# Shaping a minibinder for Crooked neck protein

The target is Crooked neck protein from Pentapetalae, a group of flowering plants, and the sequence used may be just one domain of it. The site is a mostly helical surface of aromatic, aliphatic and charged side chains.

Target sequence: MGSSCYSLPRVDQLWYKYIHMEEMLGNVAGARYIFWRWMTWMPDQHGWLSYIKFELRYNEIDKARAIFKRFVQCHPKVSAWIRFAKFEMENGEIERGRNCYERAVEKLADDEDAKRLLVVFPEFEDKFKDGQAKEV

Starting 75-residue binder: PSEADRRLAARLVAEVDEVLDQIERLNPERARQHRRFVEGAFREFASTPEDTIASSRVLLAQLRATLEQERAKAQ

This is the structural model for those sequences.
């Protein structure tokens, strides 16, 4: 896999570097605005994931969820839906995670990776089954 | 590289500098930081007129967003 740090398109690398500069200078609001502008340039999935990671670093769960919703629309891949469901289940939103699975099955039934949904989501439900049963 | 591409690259680089000047009038420290970034970006991403055009268009989008933020603070 060599130097994977250069896997981003040149345009996306320049966007990320600018945002990184703003964040290191303490301008978090500026960095957030530039992320929002970057998404209108149709970046690949790594751009979307870095935006999600940014909001999670600042404990902005609702903002991260909003970005995931846009992410799975722009990159309708089984892997993106699995990431979204994992996010929801790890944040205690078991019903939201189940909904991600159901939406992914409907939208991606013909995808070559669709069989992963049949394996991954039952495993997630088993993992969080005791937590859900113990919650009031 | 075509002569049209070299002319366009020069115009866009001049526009980048003009936006940096506008930021400087509102926030000199931020403008200094962004000038350093722009210099690094051109060094890394702008070896040909075509690359300069592409990099300048991204930098303009970024710098105009910063300028909007600085203008909003000044109001």
């Amino acid at each position: 896999m060599g130097s994977s740090c250069y896997s981003l398109p040149r345009v996306d690398q320049l966007w990320y570097k600018y945002i990184h500069m703003e964040e290191m200078l303490g301008n978090v609001a500026g960095a957030r605005y530039i992320f929002w502008r970057w998404m209108t340039w149709m970046p690949d999935q790594h751009g979307w994931l870095s935006y999600i990671k940014f909001e999670l670093r600042y404990n902005e769960i609702d903002k991260a969820r909003a970005i995931f919703k846009r992410f799975v629309q722009c990159h309708p891949k089984v892997s993106a839906w699995i990431r979204f469901a994992k996010f929801e289940m790890e944040n205690g939103e078991i019903e939201r995670g189940r909904n991600c699975y159901e939406r992914a099955v409907e939208k991606l039934a013909d995808d070559e990776d669709a069989k992963r949904l049949l394996v991954v989501f039952p495993e997630f439900e088993d993992k969080f089954k005791d937590g859900q049963a113990k919650e009031v | 590289p075509s002569e049209a591409d070299r002319r366009l690259a020069a115009r866009l680089v001049a526009e980048v500098d003009e936006v940096l000047d506008q930021i400087e009038r509102l926030n000199p420290e931020r403008a200094r930081q962004h000038r350093r970034f722009v210099e690094g970006a051109f060094r890394e991403f702008a070896s040909t007129p075509e690359d300069t055009i592409a990099s300048s268009r991204v930098l303009l989008a970024q710098l105009r967003a910063t300028l909007e933020q600085e203008r909003a603070k000044a109001q």

Every structure and effect on binding here is a computational judgment, not a measurement. Each round makes one or two swaps in the template, the best design so far. At the outset, the binder's helix 2 runs past the target's Lys17, Met21 and Glu22, while helix 3 lies against its Val11, Trp15 and Tyr33. Both helices reach the target's Leu14 and Tyr18.

## Around the target's Trp15 and Tyr18

Should we keep or toss Ala61Glu, on helix 3? Keep it, as predicted binding improves. Alanine only grazes the target's Trp15, Arg37 and Trp41. Glutamate lies against both tryptophans and forms a salt bridge with Arg37, so it probably suits a spot that wants both a carbon stem and a negative tip. The backbone of binder Gln62 also gains a hydrogen bond to target Tyr18. Glu61 joins the template.

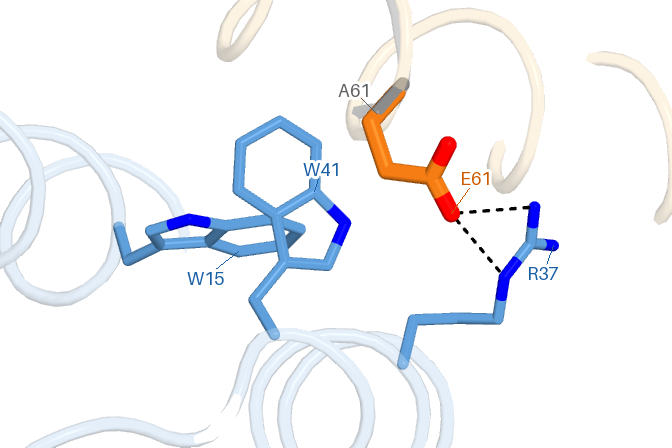
Ala61Glu beside the target's Trp15, Arg37 and Trp41, with the old side chain gray, the new one orange and target residues blue. The close-ups each come from a single predicted structure, whose polar contacts are dashed; the discussion ignores those that don't recur across predictions.

Which binds more strongly, the template or a variant with Phe45Ser on helix 2 and Gln62Leu on helix 3? The variant is predicted to, and both swaps carry forward. Serine gives up phenylalanine's contacts with the target's Gln13, Leu14 and Lys17 and only brushes Arg10. Leucine loses a hydrogen bond to the target's Leu14 backbone but stays against Trp15 and Tyr18. A nonpolar side chain may suit those rings better, though the two swaps cannot be judged separately here.

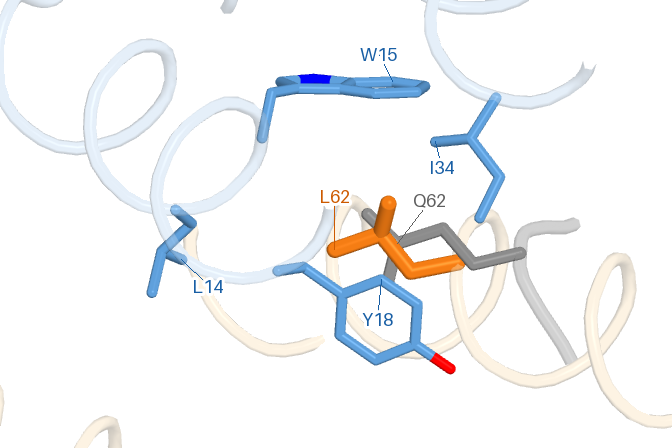
Gln62Leu with the target's Leu14, Trp15, Tyr18 and Ile34.

Do Gln33Leu and Phe37Tyr, both on helix 2, make a poorer binder? No, the modelled binding is about equal, and the template stands. Leucine touches the target's Leu25 just as glutamine does. Tyrosine keeps the ring's contacts with the target's Lys17, Tyr18 and Met21, trading packing against Leu14 for a hydrogen bond to its backbone.

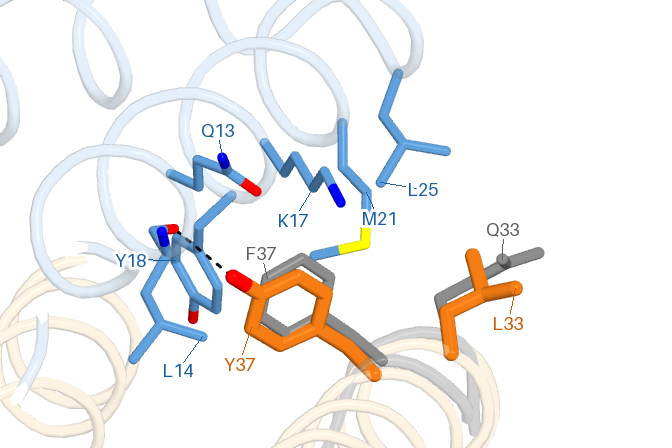
Phe37Tyr and Gln33Leu with the target's Gln13, Leu14, Lys17, Tyr18, Met21 and Leu25.

## Along the binder's helix 3

Do Val58Thr and Leu63Pro improve the fit? No, predicted binding worsens, so neither is kept. Valine nestles among the target's Val11, Leu14, Trp15 and Trp41; threonine brings a hydroxyl into this greasy patch and loses Trp41. Proline largely lets go of the target's Tyr18 and tends to disrupt helices. Either swap could be responsible.

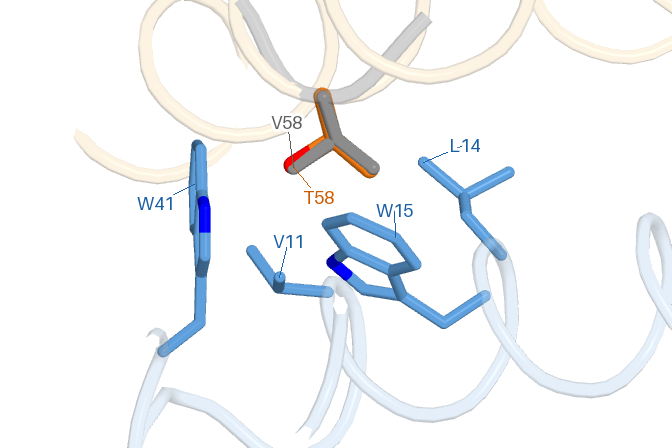
Val58Thr with the target's Val11, Leu14, Trp15 and Trp41.

Are Ser55Arg and Ala65Asp worth keeping? No, computed binding weakens and we toss them. Arginine makes firmer contact with the target's Leu14 than serine does. Aspartate, however, keeps only Tyr33 of alanine's target partners, Tyr33 and Arg37. Binder Glu68 also loses its hydrogen bond to that tyrosine and its salt bridge to that arginine, perhaps because a nearby negative charge unsettles it.

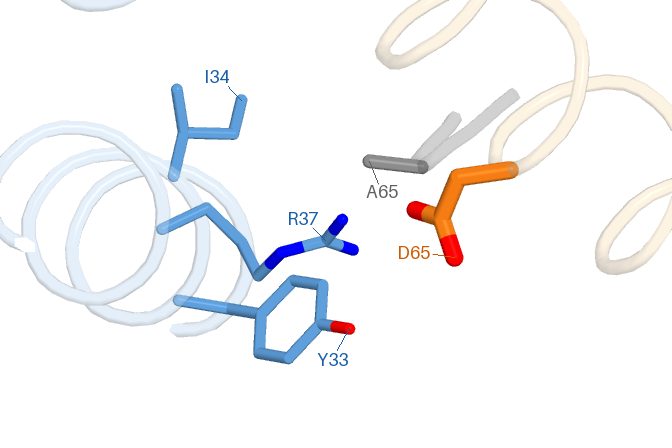
Ala65Asp with the target's Tyr33, Ile34 and Arg37.

How does Val58Ile rank against the template? The template is predicted to bind more strongly, and stays. Both side chains touch the target's Val11, Leu14, Trp15 and Trp41, so the contacts do not explain the loss. The space may simply fit valine too closely to welcome another carbon.

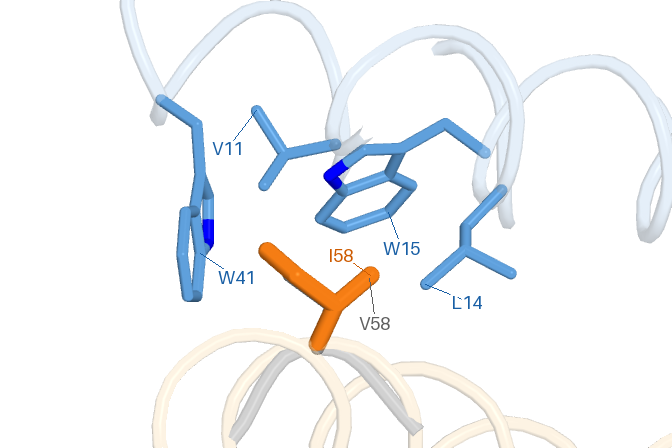
Val58Ile with the target's Val11, Leu14, Trp15 and Trp41.

Is a variant with Leu62Trp and Ala65Val a poorer binder? Yes, far poorer in the prediction, and it is dropped. Tryptophan adds contact with the target's Leu14, but the backbone hydrogen bond to Tyr18 disappears. Valine loses the target's Arg37, and binder Glu61 comes away from the target's Trp15 and Trp41. The combined bulk may keep helix 3 from settling into place.

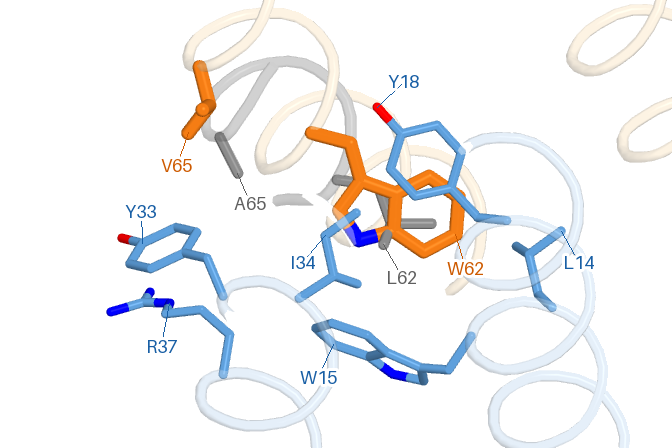
Leu62Trp and Ala65Val with the target's Leu14, Trp15, Tyr18, Tyr33, Ile34 and Arg37.

Do Glu61Ala and Leu62Gln, which restore two starting residues, make the surfaces more complementary? No, modelled binding is far worse, and the template holds. Alanine loses the target's Trp15 and Trp41, leaving a backbone hydrogen bond to Arg37 in place of the salt bridge. Glutamine reaches the target's Ile34, but the backbone bond to Tyr18 is lost. Binder Val58 also slips off target Val11, and binder Ala65 off target Tyr33, suggesting a wider disturbance.

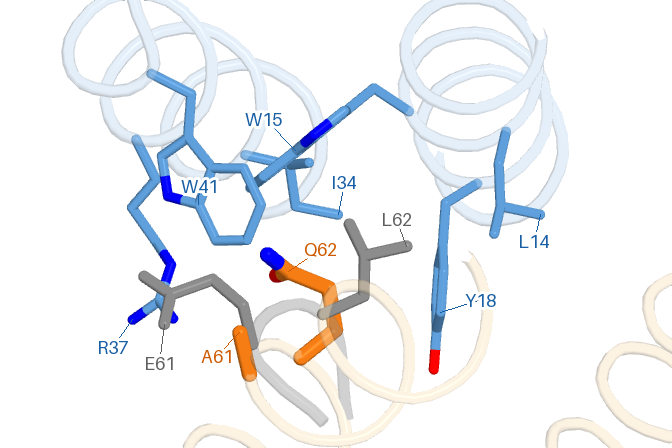
Leu62Gln and Glu61Ala with the target's Leu14, Trp15, Tyr18, Ile34, Arg37 and Trp41.

## Across both contact helices

Keep or toss Phe37Met, on helix 2? Toss it, since predicted binding falls. Methionine still meets the target's Lys17, Tyr18 and Met21 but misses Leu14. A broad, rigid ring probably fills this surface better than a flexible chain, which also fits the even result in the round that tries tyrosine here.

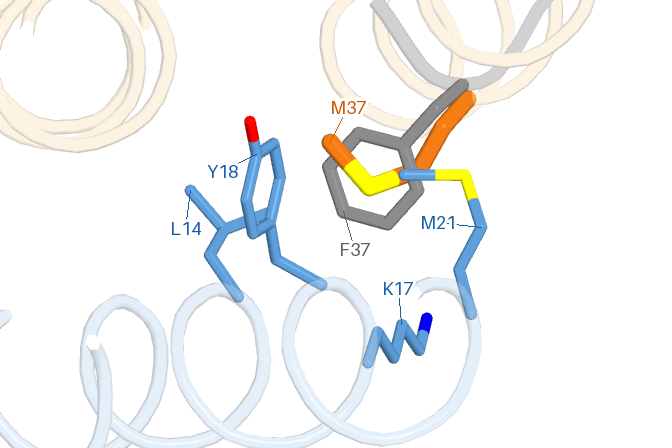
Phe37Met with the target's Leu14, Lys17, Tyr18 and Met21.

Which holds the target better, the template or a variant with Glu61Met and Ala65Glu? The template does in the computation, and it remains. Methionine preserves contact with the target's Trp15 and Trp41 but cannot form a salt bridge with Arg37. Glu65 makes that bridge instead, while binder Glu68 loses its bonds to the target's Tyr33 and Arg37. Where the negative charge sits seems to matter.

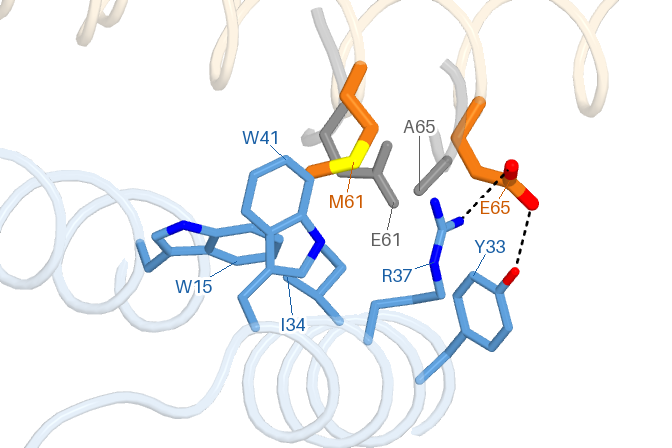
Glu61Met and Ala65Glu with the target's Trp15, Tyr33, Ile34, Arg37 and Trp41.

Do Arg11Glu and Leu62Gln give a poorer binder? Yes, predicted binding weakens, and both are discarded. Binder position 11, on helix 1, makes no lasting target contact with either residue. Glutamine keeps leucine's contacts and adds a hydrogen bond to the target's Leu14 backbone, while binder Leu63 leaves target Tyr18. This again hints that nonpolar leucine suits position 62, although the charge reversal on helix 1 could also contribute.

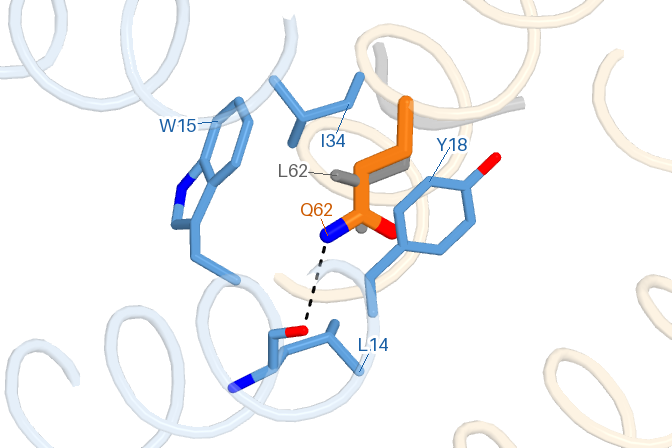
Leu62Gln with the target's Leu14, Trp15, Tyr18 and Ile34.

Do Glu50Lys and Gln69Tyr, both on helix 3, improve the fit? No, computed binding is about the same, so the template is unchanged. Neither residue at binder position 50 holds a steady contact. Tyrosine retains glutamine's hydrogen bond to the target's Asn27 and contact with Gly30, and spreads onto Asn27 and Ala29. Binder His34 meanwhile loses target Met21, and the extra surface brings no net gain.

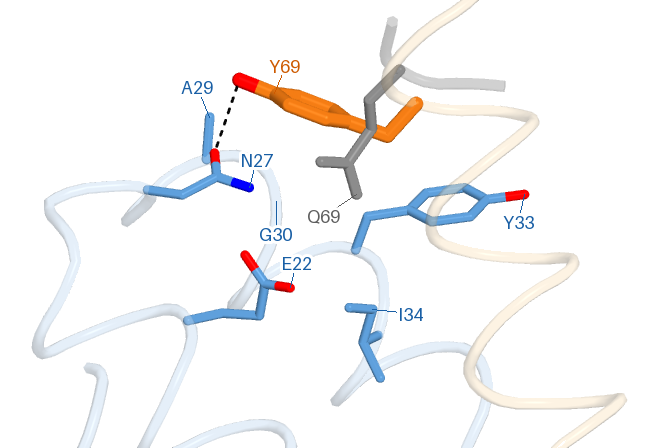
Gln69Tyr with the target's Glu22, Asn27, Ala29, Gly30, Tyr33 and Ile34.

Do we keep His34Val and Ser45Tyr, both on helix 2? We do: predicted binding improves, and this becomes the template. Valine gives up histidine's hydrogen bonds to the target's Tyr18 and Glu22 and its contact with Met21, but still rests against Tyr18. Where serine hardly reaches the target, tyrosine lies along Arg10 and Leu14 and hydrogen-bonds to Gln13 and Lys17. A ring with a polar tip plausibly suits that mixed surface, but neither swap is tested alone.

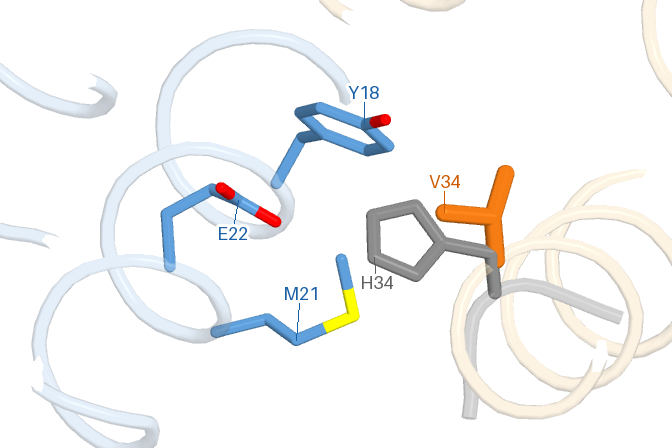
His34Val with the target's Tyr18, Met21 and Glu22.

## The target's aromatic residues and their neighbors

How does a variant with Val58Met and Ala65Val compare with the template? The template is expected to bind more strongly, and we keep it. Methionine touches the same target residues as Val58, and the new valine adds the target's Ile34 to Tyr33 and Arg37. The contacts offer no clear explanation, though both swaps add bulk where room may be scarce.

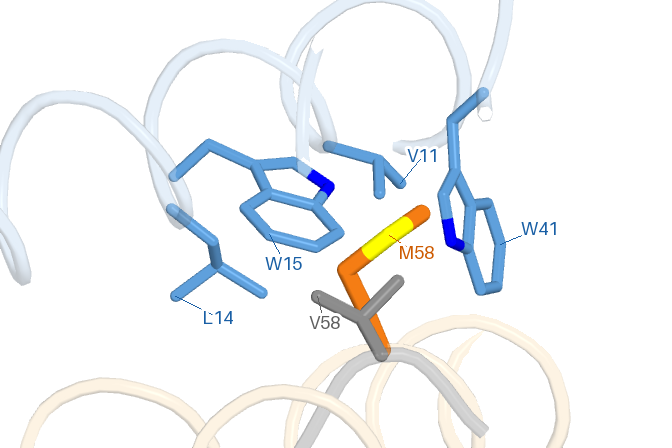
Val58Met with the target's Val11, Leu14, Trp15 and Trp41.

Does Thr66Ile, on helix 3, make a poorer binder? Yes, modelled binding drops, so threonine stays. Its hydroxyl hydrogen-bonds to the target's Tyr18, whereas isoleucine can only lean against that residue. Binder Gln69 also loses its hydrogen bond to the target's Gly30 backbone. This position appears to need a polar partner for the tyrosine.

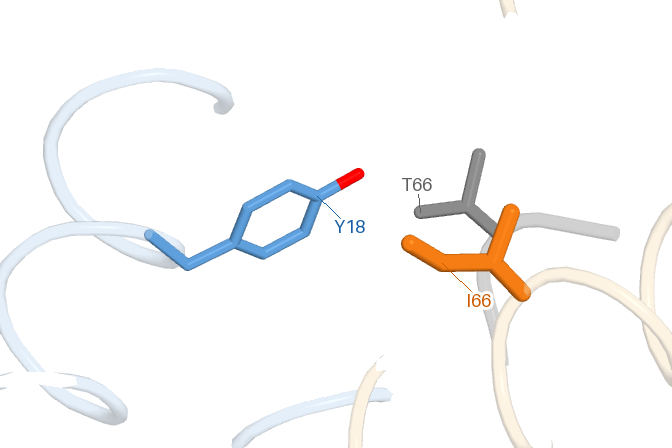
Thr66Ile with the target's Tyr18.

Do Val34Glu and Leu63Lys improve complementarity? No, predicted binding worsens, and neither carries forward. Glutamate gains a hydrogen bond to the target's Tyr18 but sits close to its Glu22, where like charges probably repel. Lysine, like the leucine it replaces, only skims the target's Tyr18. Binder Gln33 also loses target Leu25, and binder Gln69 its bond to target Gly30.

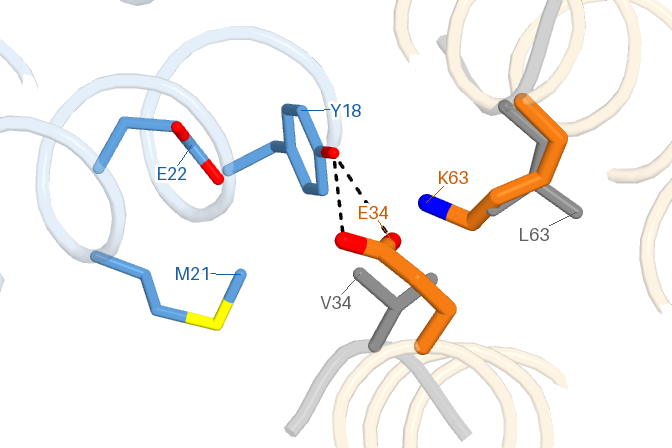
Val34Glu and Leu63Lys with the target's Tyr18, Met21 and Glu22.

Should we keep or toss Val58Trp and Glu61Tyr? Toss them, as computed binding is far worse. Tryptophan loses valine's contact with the target's Leu14. Tyrosine touches the target's Trp15, Arg37 and Trp41, but offers Arg37 a hydrogen bond in place of a salt bridge. Two large rings may crowd this patch, and the lost charge pairing could add to the cost.

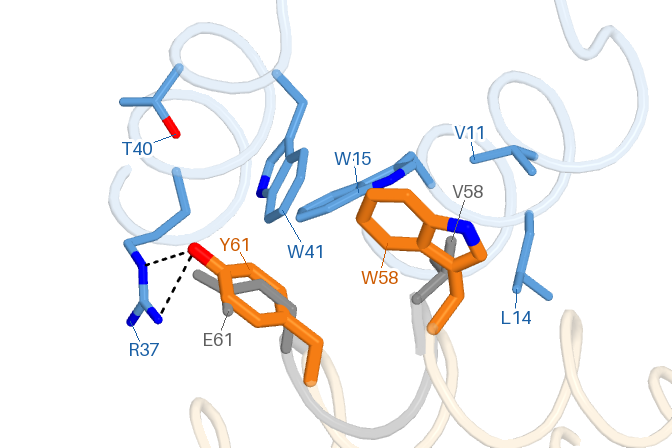
Val58Trp and Glu61Tyr with the target's Val11, Leu14, Trp15, Arg37, Thr40 and Trp41.

## What the target wants

The best design is the template made by His34Val and Ser45Tyr. It differs from the start by His34Val, Phe45Tyr, Ala61Glu and Gln62Leu. Its predicted binding is far better than the starting design's, and its interface is modelled with confidence.

Final binder: PSEADRRLAARLVAEVDEVLDQIERLNPERARQVRRFVEGAFREYASTPEDTIASSRVLLELLRATLEQERAKAQ

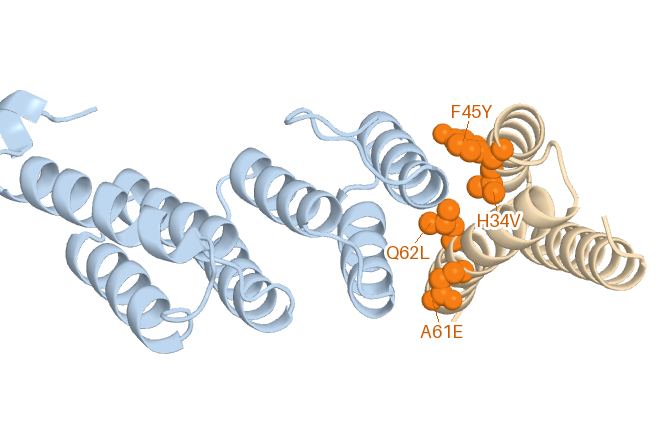
The whole final complex, with the target pale blue, the binder pale orange and side chains that differ from the start as orange spheres.

On the binder's helix 3, the predictions favor a compact valine at 58 for the target's hydrophobic patch, and glutamate at 61 to lie against the target's Trp15 and Trp41 while pairing with its Arg37. They also favor threonine at 66, which hydrogen-bonds to target Tyr18. Evidence from paired swaps points to leucine at 62 and a small alanine at 65, with binder Glu68 free to engage the target's Tyr33 and Arg37.

On helix 2, they favor an aromatic ring at 37. Valine at 34 and tyrosine at 45 are supported as a pair. Binder Arg30 and Glu44 form salt bridges with the target's Glu22 and Lys17, though neither is varied.

The predictions argue against extra bulk at binder positions 58, 62 and 65, acids at 34 and 65, proline at 63, and removing the charge at 61 or the hydroxyl at 66. Many of these warnings rest on paired swaps and are tentative. Overall, the predictions favor side chains matched to their spot in size and polarity over those that merely touch more of the target.